A leucine on a β-strand of the U6 snRNA-associated Sm-like protein LSm5 lies amid the hydrophobic and polar side chains that make up the site considered here. The binder is a nanobody, and each of its mutants is compared with the working design, the best sequence up to that point. All structures and binding outcomes are computed predictions, and none has been measured in an experiment.

Target sequence: MNMAATPATNQSQLLPLELVDKCIGSRIHIVMKTDKEIVGTLLGFDDFVNMVLEDVTEFEITPEGRRITKLDQILLNGNNITMLIPGGEGPEV

Starting nanobody: DVQLVESGGGLVQPGGSLRLSCAASGFISSDSAMGWFRQAPGKEREFIGAIFLSNGSPFYAVSEKGRFTISRDNSKNTLYLQMNSLRPEDTAVYYCAAFVFKPDSGDYHRYWGQGTLVTVSS

Modelled complex:
């Protein structure tokens, strides 16, 4: 996409779908609304940014400390996503 | 609960084609996904591709080279895998999967079929 001619927009209100598309097949770090962070290999996504991931590590911050869960494959609902970080390894393990 | 039943596996010669079916029963919401995996002897289960039910668009593993096509028949609640130009290394048990979001629990559930064996041999 040629961004030089694009009017200024509030990029913080739009998930950059072009960035997500470049992450297909790669590690992606996802911050959820529910105090969870997900790192996994992005297999695919739809127009609503629902995502199928594999080789997933889920990080949850609880009053008792950090909880780490390994998952084979998951579906994330795009409505629950706050932030996407390409190539992340997640918070320090 | 969701149940998945694969069919269409069998013995096929190299270069041949085969179409696998996955019949789904139970409720699968439109914000779900369905897909295909395979597991060759002694190897880990490998993602092939999937389809989001919301728009019917398939997506494939990065390693997939275009020999396989995923489609869905909404009227029959059936997922298909069309496999062309088959090679001996495609020999595996092929599994259907459903990734279903469960709004009442806030979690998702992954369902597997029993698998169907595909053997590619001359």
């Amino acid at each position: 996409m040629n961004m030089a001619a694009t009017p200024a927009t509030n990029q913080s209100q739009l998930l950059p779908l072009e960035l997500v598309d470049k992450c297909i097949g790669s590690r992606i770090h996802i911050v959820m609304k529910t105090d969870k962070e997900i790192v996994g290999t992005l297999l695919g996504f739809d127009d609503f940014v629902n995502m199928v991931l594999e080789d997933v590590t889920e990080f949850e911050i609880t009053p008792e400390g950090r909880r780490i869960t390994k998952l084979d494959q998951i579906l994330l609902n795009g409505n629950n996503i706050t932030m996407l970080i390409p190539g992340g390894e997640g918070p320090e393990v | 609960d969701v149940q998945l039943v694969e069919s269409g596996g069998g013995l096929v010669q190299p270069g041949g084609s085969l179409r696998l079916s996955c019949a789904a029963s139970g409720f699968i919401s439109s914000d779900s996904a369905m897909g295909w995996f395979r597991q060759a002897p002694g190897k880990e289960r490998e993602f092939i591709g999937a389809i989001f039910l919301s728009n019917g668009s398939p997506f494939y593993a990065v390693s997939e080279k275009g020999r396989f096509t995923i489609s869905r028949d909404n009227s029959k609640n059936t997922l298909y895998l069309q496999m062309n130009s088959l090679r001996p290394e495609d020999t595996a048990v092929y599994y259907c999967a459903a990734f279903v979001f469960k709004p009442d629990s806030g979690d998702y559930h992954r369902y597997w079929g029993q698998g169907t064996l595909v053997t590619v041999s001359s």

Numbering runs sequentially along each chain and follows no antibody scheme. The target's leucine is Leu75, which meets the binder's CDR3 loop, while CDR2 covers target residues around Gly44 and Val52.

## Mutant 1: Phe52 and Arg110

Aspartate in place of Phe52 in CDR2, with phenylalanine in place of Arg110 in CDR3, is computed to be unfavorable. Phe52 originally covers the target's Gly44 to Asp46 and Asn50 to Val52, while Arg110 forms a salt bridge to target Asp72 and a hydrogen bond to Gln73. The mutant cannot be placed reliably. Repulsion from Asp46 may contribute, but the mutations' effects cannot be separated.

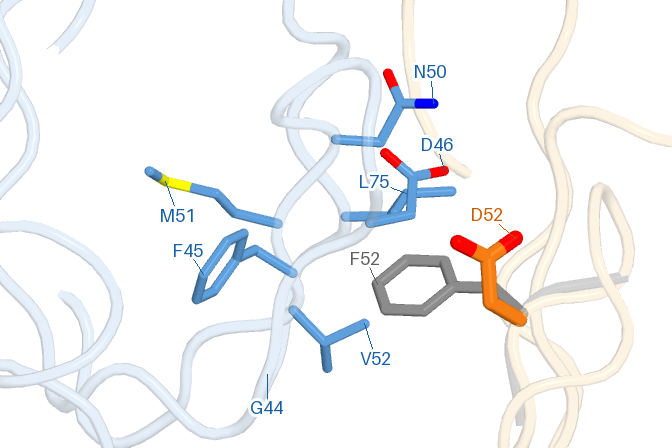
Aspartate (new, orange) in place of Phe52 (old, gray), overlaid on the earlier pose, with target residues including Phe45, Asp46 and Val52 in blue. Throughout, dashed lines are the polar contacts of just the one model drawn; the discussion ignores those that don't recur across predictions.

## Mutant 2: Asp31 and Asn55

Asparagine in place of Asp31 in CDR1 and histidine in place of Asn55 in CDR2 are together expected to help. Residue 31 only grazes target Leu75 and Asn77 in either form. His55 rests more fully against target Asp46 than asparagine does, which may offset the loss of binder Ser54's hydrogen bond to that aspartate. Both mutations enter the working design.

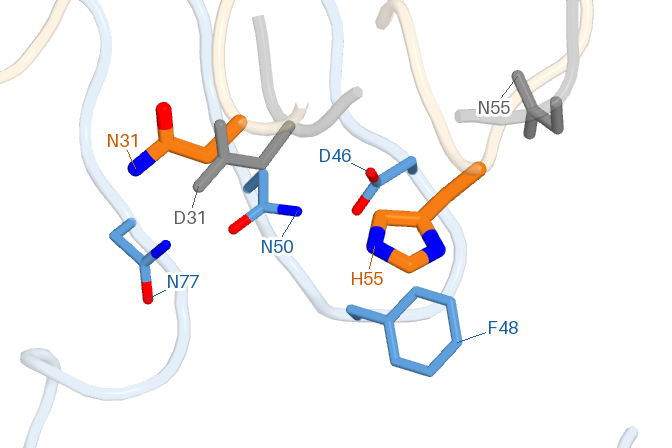
Histidine in place of Asn55 and asparagine in place of Asp31, with target Asp46, Phe48 and Asn77.

## Mutant 3: Phe52 and Tyr108

With serine in place of Phe52 and histidine in place of Tyr108 in CDR3, the nanobody is far less likely to bind, by the model. Tyr108 had hydrogen-bonded to target Glu58 and lain against Leu71, Ile74 and Leu76. No dependable pose emerges, plausibly because both loops give up hydrophobic surface.

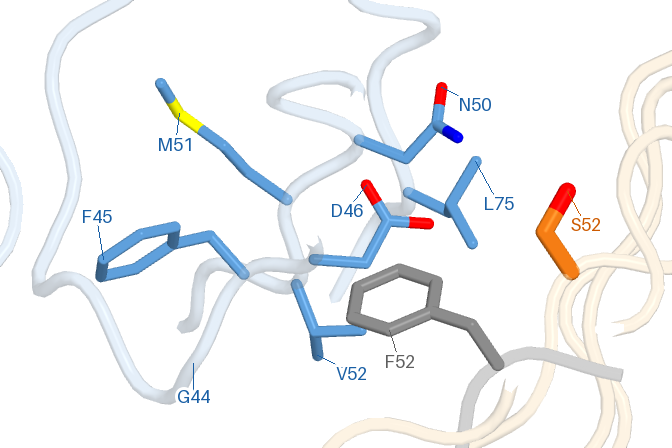
Serine in place of Phe52, with target Phe45, Val52 and Leu75.

## Mutant 4: Phe101

Arginine in place of Phe101 in CDR3 is predicted to weaken binding. The ring sits against target Leu75 and Asn77, whereas arginine merely brushes these and Asn80, and binder Tyr108 loses its bond to target Glu58. A flexible, charged chain seems a poor cover for the leucine.

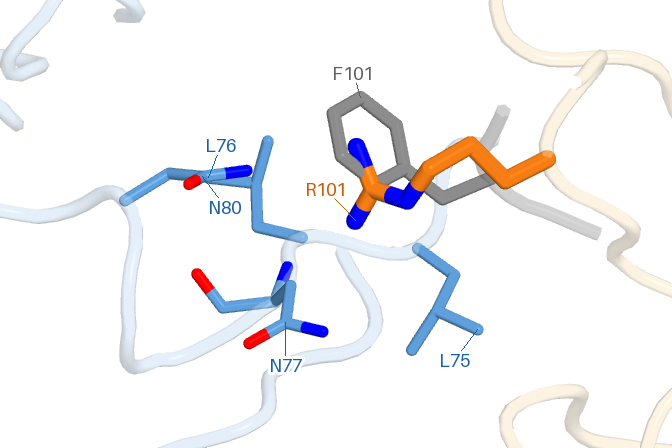
Arginine in place of Phe101, with target Leu75, Asn77 and Asn80.

## Mutant 5: Phe99

Lysine in place of Phe99 in CDR3 is expected to hurt greatly. The phenylalanine lies over target Gln73 and Leu75, and without it the arrangement of the complex is uncertain. Burying a charge beside the leucine is a likely cost.

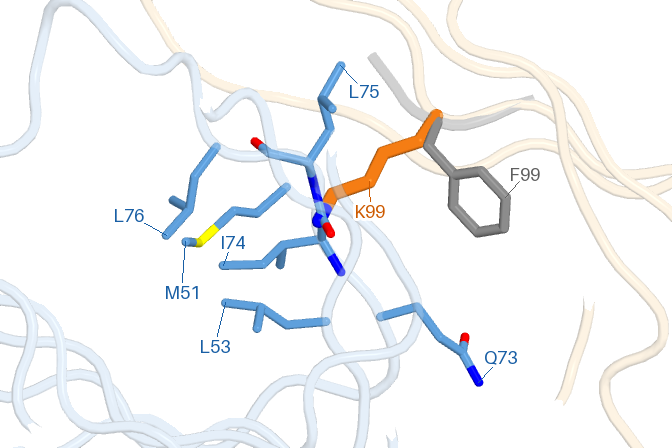
Lysine in place of Phe99, overlaid on the earlier pose, with target Gln73, Ile74 and Leu75.

## Mutant 6: Phe52 and Tyr108

Pairing lysine in place of Phe52 with histidine in place of Tyr108 is computed to be highly unfavorable. The rings that met the target around Val52 and Ile74 are replaced, and no credible pose remains. Because mutant 3 shares the histidine, neither result can be assigned to position 52 alone.

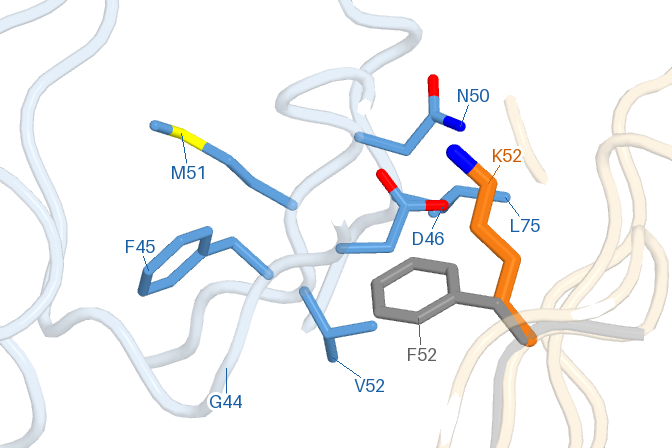
Lysine in place of Phe52, overlaid on the earlier pose, with target Phe45, Asp46 and Val52.

## Mutant 7: Arg110

Asparagine in place of Arg110 is predicted to strengthen binding. Arginine's salt bridge to target Asp72 disappears, and the shorter amide hydrogen-bonds to the backbone of Gln73. A compact polar group may fit this strand better, and exposed salt bridges often contribute little. Asn110 is carried forward.

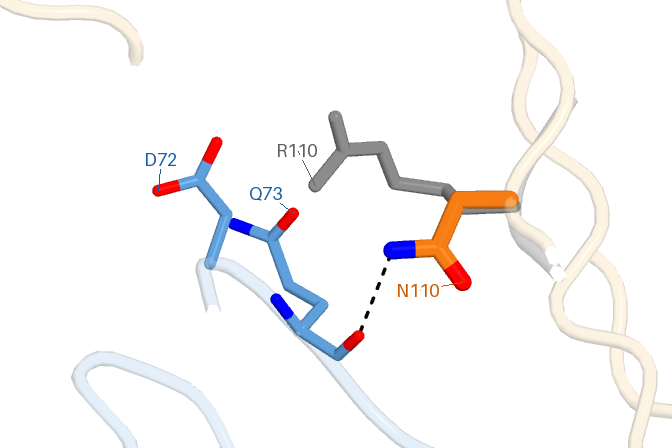
Asparagine in place of Arg110, with target Asp72 and Gln73.

## Mutant 8: Ala33

Isoleucine in place of Ala33 in CDR1 is predicted to be very harmful. Alanine makes only glancing contact with target Val52 and Leu75, yet the mutant has no trustworthy placement. There is probably too little room for a branched side chain.

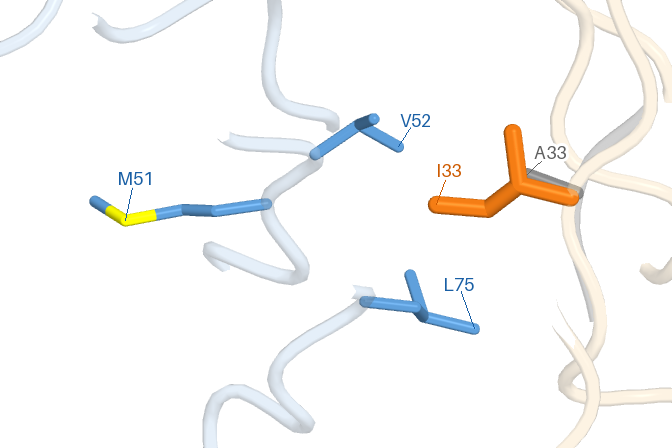
Isoleucine in place of Ala33, overlaid on the earlier pose, with target Met51, Val52 and Leu75.

## Mutant 9: Phe52 and Phe59

Arginine in place of Phe52, combined with serine in place of Phe59, is expected to hurt severely. These CDR2 rings converge on target Gly44 and Val52, with Phe59 also reaching Leu43. Polar replacements presumably dismantle that shared hydrophobic cover, and the pose becomes unreliable.

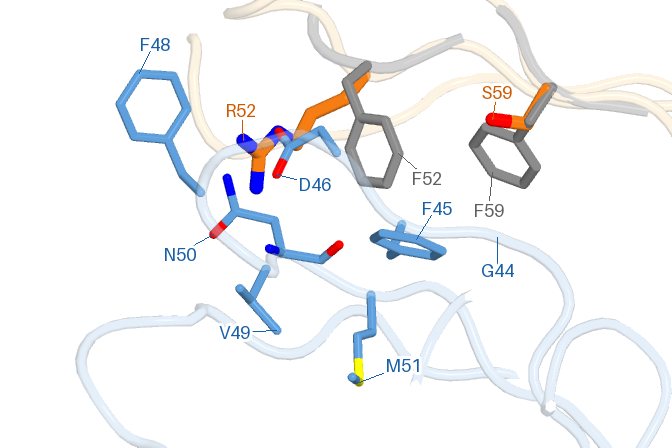
Arginine in place of Phe52 and serine in place of Phe59, overlaid on the earlier pose, with target Gly44, Phe45 and Asp46.

## Mutant 10: His55 and Pro103

Asparagine in place of His55, together with tyrosine in place of Pro103 in CDR3, is computed to be favorable. Proline has no steady partner, whereas tyrosine lies against target Met32, Lys36, Ile38 and Leu76 and hydrogen-bonds to Glu58. Binder Lys102 gains a backbone-to-backbone bond with target Leu75, and binder Asp104 a bond to target Asn77.

These gains appear to outweigh the losses: residue 55 draws back from target Asp46 and Phe48, and binder Tyr108 releases target Glu58 and Leu71. Both mutations are kept.

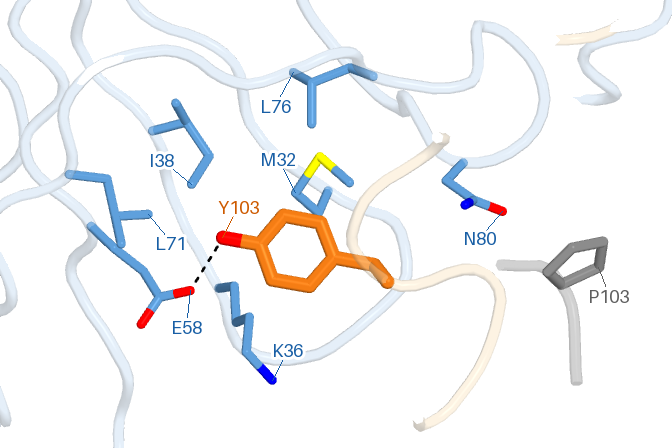
Tyrosine in place of Pro103, with the old binder overlaid on the new pose beside target Met32, Lys36, Ile38 and Glu58.

## Mutant 11: Phe101

In this new working design, arginine in place of Phe101 is predicted to be harmful. The ring now spans target Asn50, Leu75, Leu76 and Asn77, of which arginine retains only Leu75. Binder Lys102 loses its backbone bond and Tyr103 some of its packing, suggesting that Phe101 helps seat the loop.

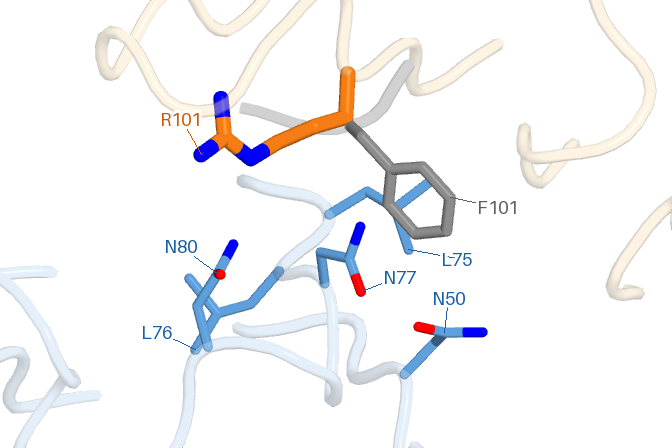
Arginine in place of Phe101, with target Asn50, Leu75 and Asn77.

## Mutant 12: Tyr103

Phenylalanine in place of Tyr103 makes the nanobody less likely to bind, by the model. Lacking the hydroxyl that bonds to target Glu58, the ring keeps no stable contact, and binder Asp104 loses its bonds to target Asn77 and Asn80. Binder Tyr108 regains Glu58 without making up the difference. The hydroxyl therefore seems to anchor the ring.

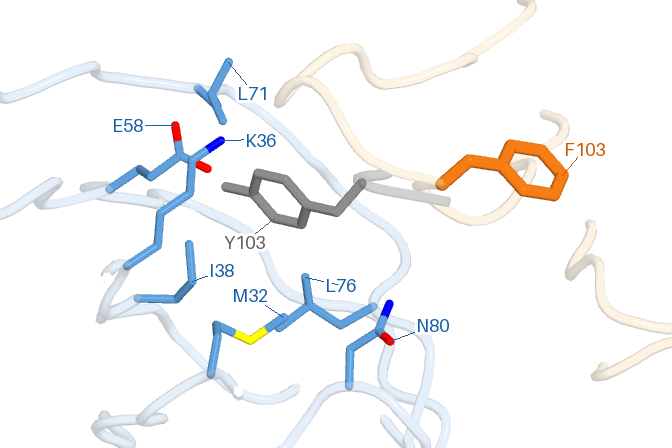
Phenylalanine in place of Tyr103, with target Met32, Ile38 and Glu58.

## Mutant 13: Asn110

Serine in place of Asn110 is predicted to be harmless, but no improvement. The hydrogen bond to the backbone of target Gln73 goes unreplaced, so it probably contributes little. The working design retains asparagine.

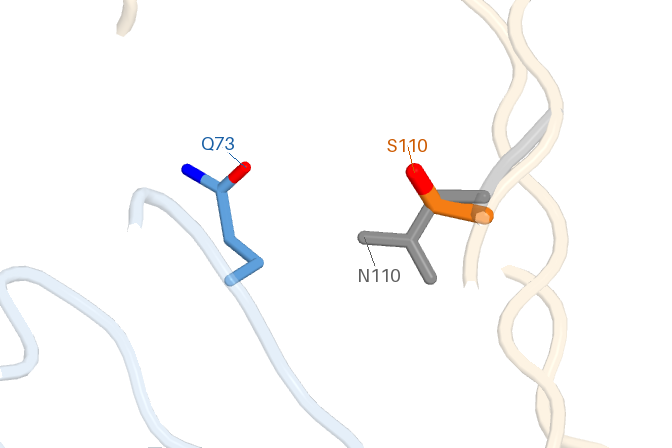
Serine in place of Asn110, with target Gln73.

## Mutant 14: Phe101 and Tyr103

Arginine in place of Phe101 and aspartate in place of Tyr103 are jointly predicted to weaken binding. Arginine touches target Leu75 and bonds to Asn77, but aspartate holds none of the tyrosine's contacts, perhaps being repelled by target Glu58. Binder Lys102 and Asp104 also lose hydrogen bonds.

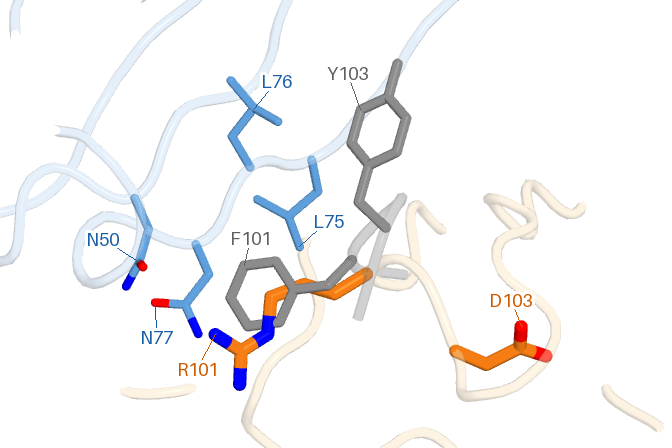
Aspartate in place of Tyr103 and arginine in place of Phe101, with the old binder overlaid on the new pose beside target Leu75 and Asn77.

## Mutant 15: Phe52 and Phe99

Isoleucine in place of Phe52 with tryptophan in place of Phe99 is computed to be strongly unfavorable. Both original rings touch target Val52, and the mutant finds no convincing pose. Since the replacements are also hydrophobic, shape probably matters at one or both positions.

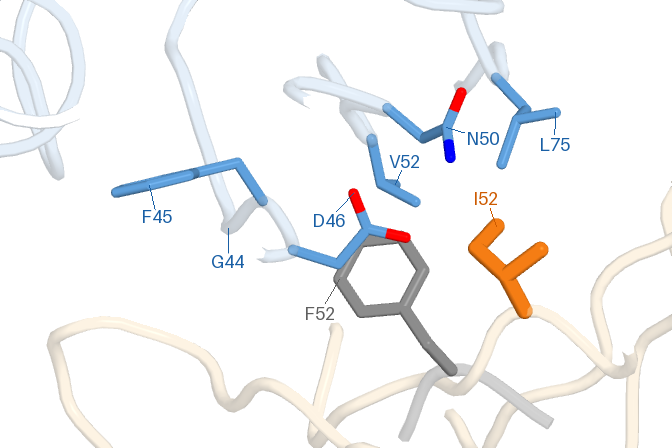
Isoleucine in place of Phe52, with target Gly44, Phe45 and Val52.

## Mutant 16: Asn110

Tyrosine in place of Asn110 is expected to hurt badly. Asparagine reaches the backbone of target Gln73, whereas with tyrosine the complex is poorly defined. Crowding would fit the series, in which serine is tolerated and asparagine outranks arginine.

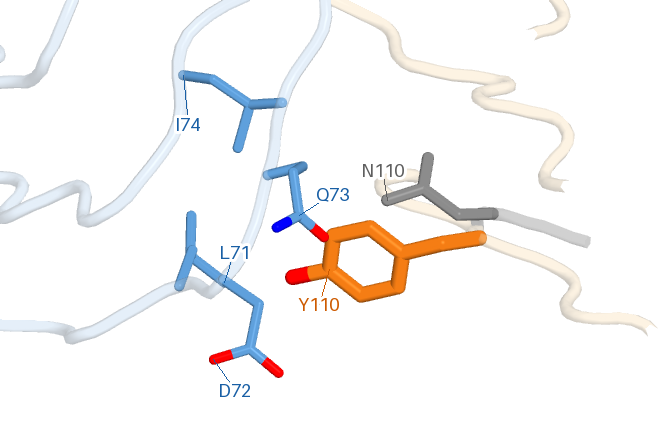
Tyrosine in place of Asn110, with target Leu71 through Ile74.

## Mutant 17: Ala33

With phenylalanine in place of Ala33, binding is predicted to weaken sharply. Alanine's light touch on target Val52 and Leu75 gives way to an uncertain pose, as with isoleucine, again suggesting a tight space.

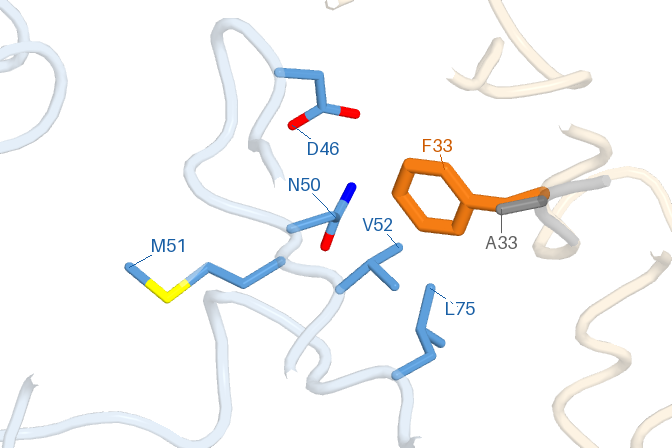
Phenylalanine in place of Ala33, with target Met51, Val52 and Leu75.

## Mutant 18: Ser29 and Phe101

Phenylalanine in place of Ser29 in CDR1, alongside arginine in place of Phe101, is predicted to be very harmful. Arginine keeps only target Asn77, and binder Tyr103 leaves target Met32, Lys36 and Ile38. Residue 29 has no lasting target contact in either form, so the contacts leave its role unexplained.

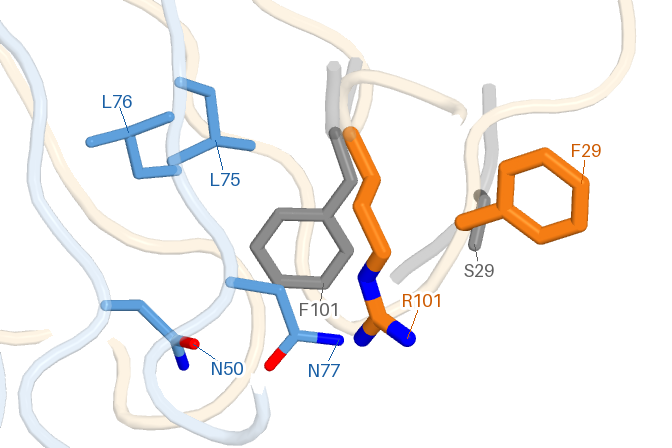
Arginine in place of Phe101 and phenylalanine in place of Ser29, with target Asn50, Leu75 and Asn77.

## The resulting interface

Mutant 10 is the best design overall and, by the model, is far more likely to bind than the start. It carries Asn31, Tyr103 and Asn110, with position 55 back at its original asparagine.

Final nanobody: DVQLVESGGGLVQPGGSLRLSCAASGFISSNSAMGWFRQAPGKEREFIGAIFLSNGSPFYAVSEKGRFTISRDNSKNTLYLQMNSLRPEDTAVYYCAAFVFKYDSGDYHNYWGQGTLVTVSS

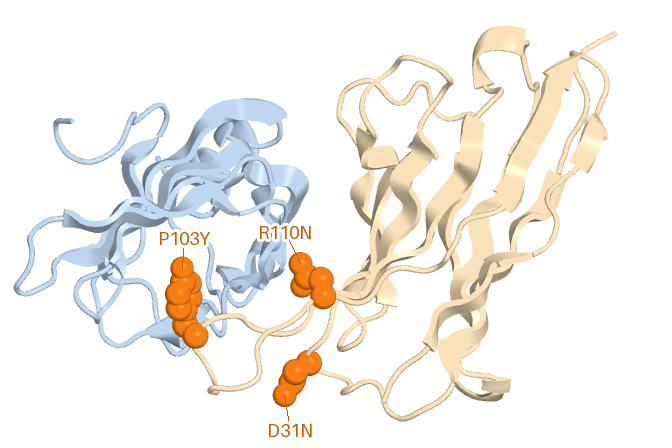
The final complex, with the target pale blue, the binder pale orange and side chains that differ from the start as orange spheres.

The predictions favor aromatic cover of the target's strands: binder Phe52 and Phe59 around target Gly44 and Val52, and binder Phe99 and Phe101 around target Leu75. Single mutations support the CDR3 pair, while the evidence for the CDR2 pair comes only from combinations. At binder position 103 they favor tyrosine, whose hydroxyl reaches target Glu58 and appears to support the loop's neighboring hydrogen bonds.

Beside these rings, small residues are preferred, namely alanine at binder position 33 and asparagine or serine at 110. The predictions argue against bulk at either position, against charged replacements for the interface rings, and against removing the hydroxyl of Tyr103.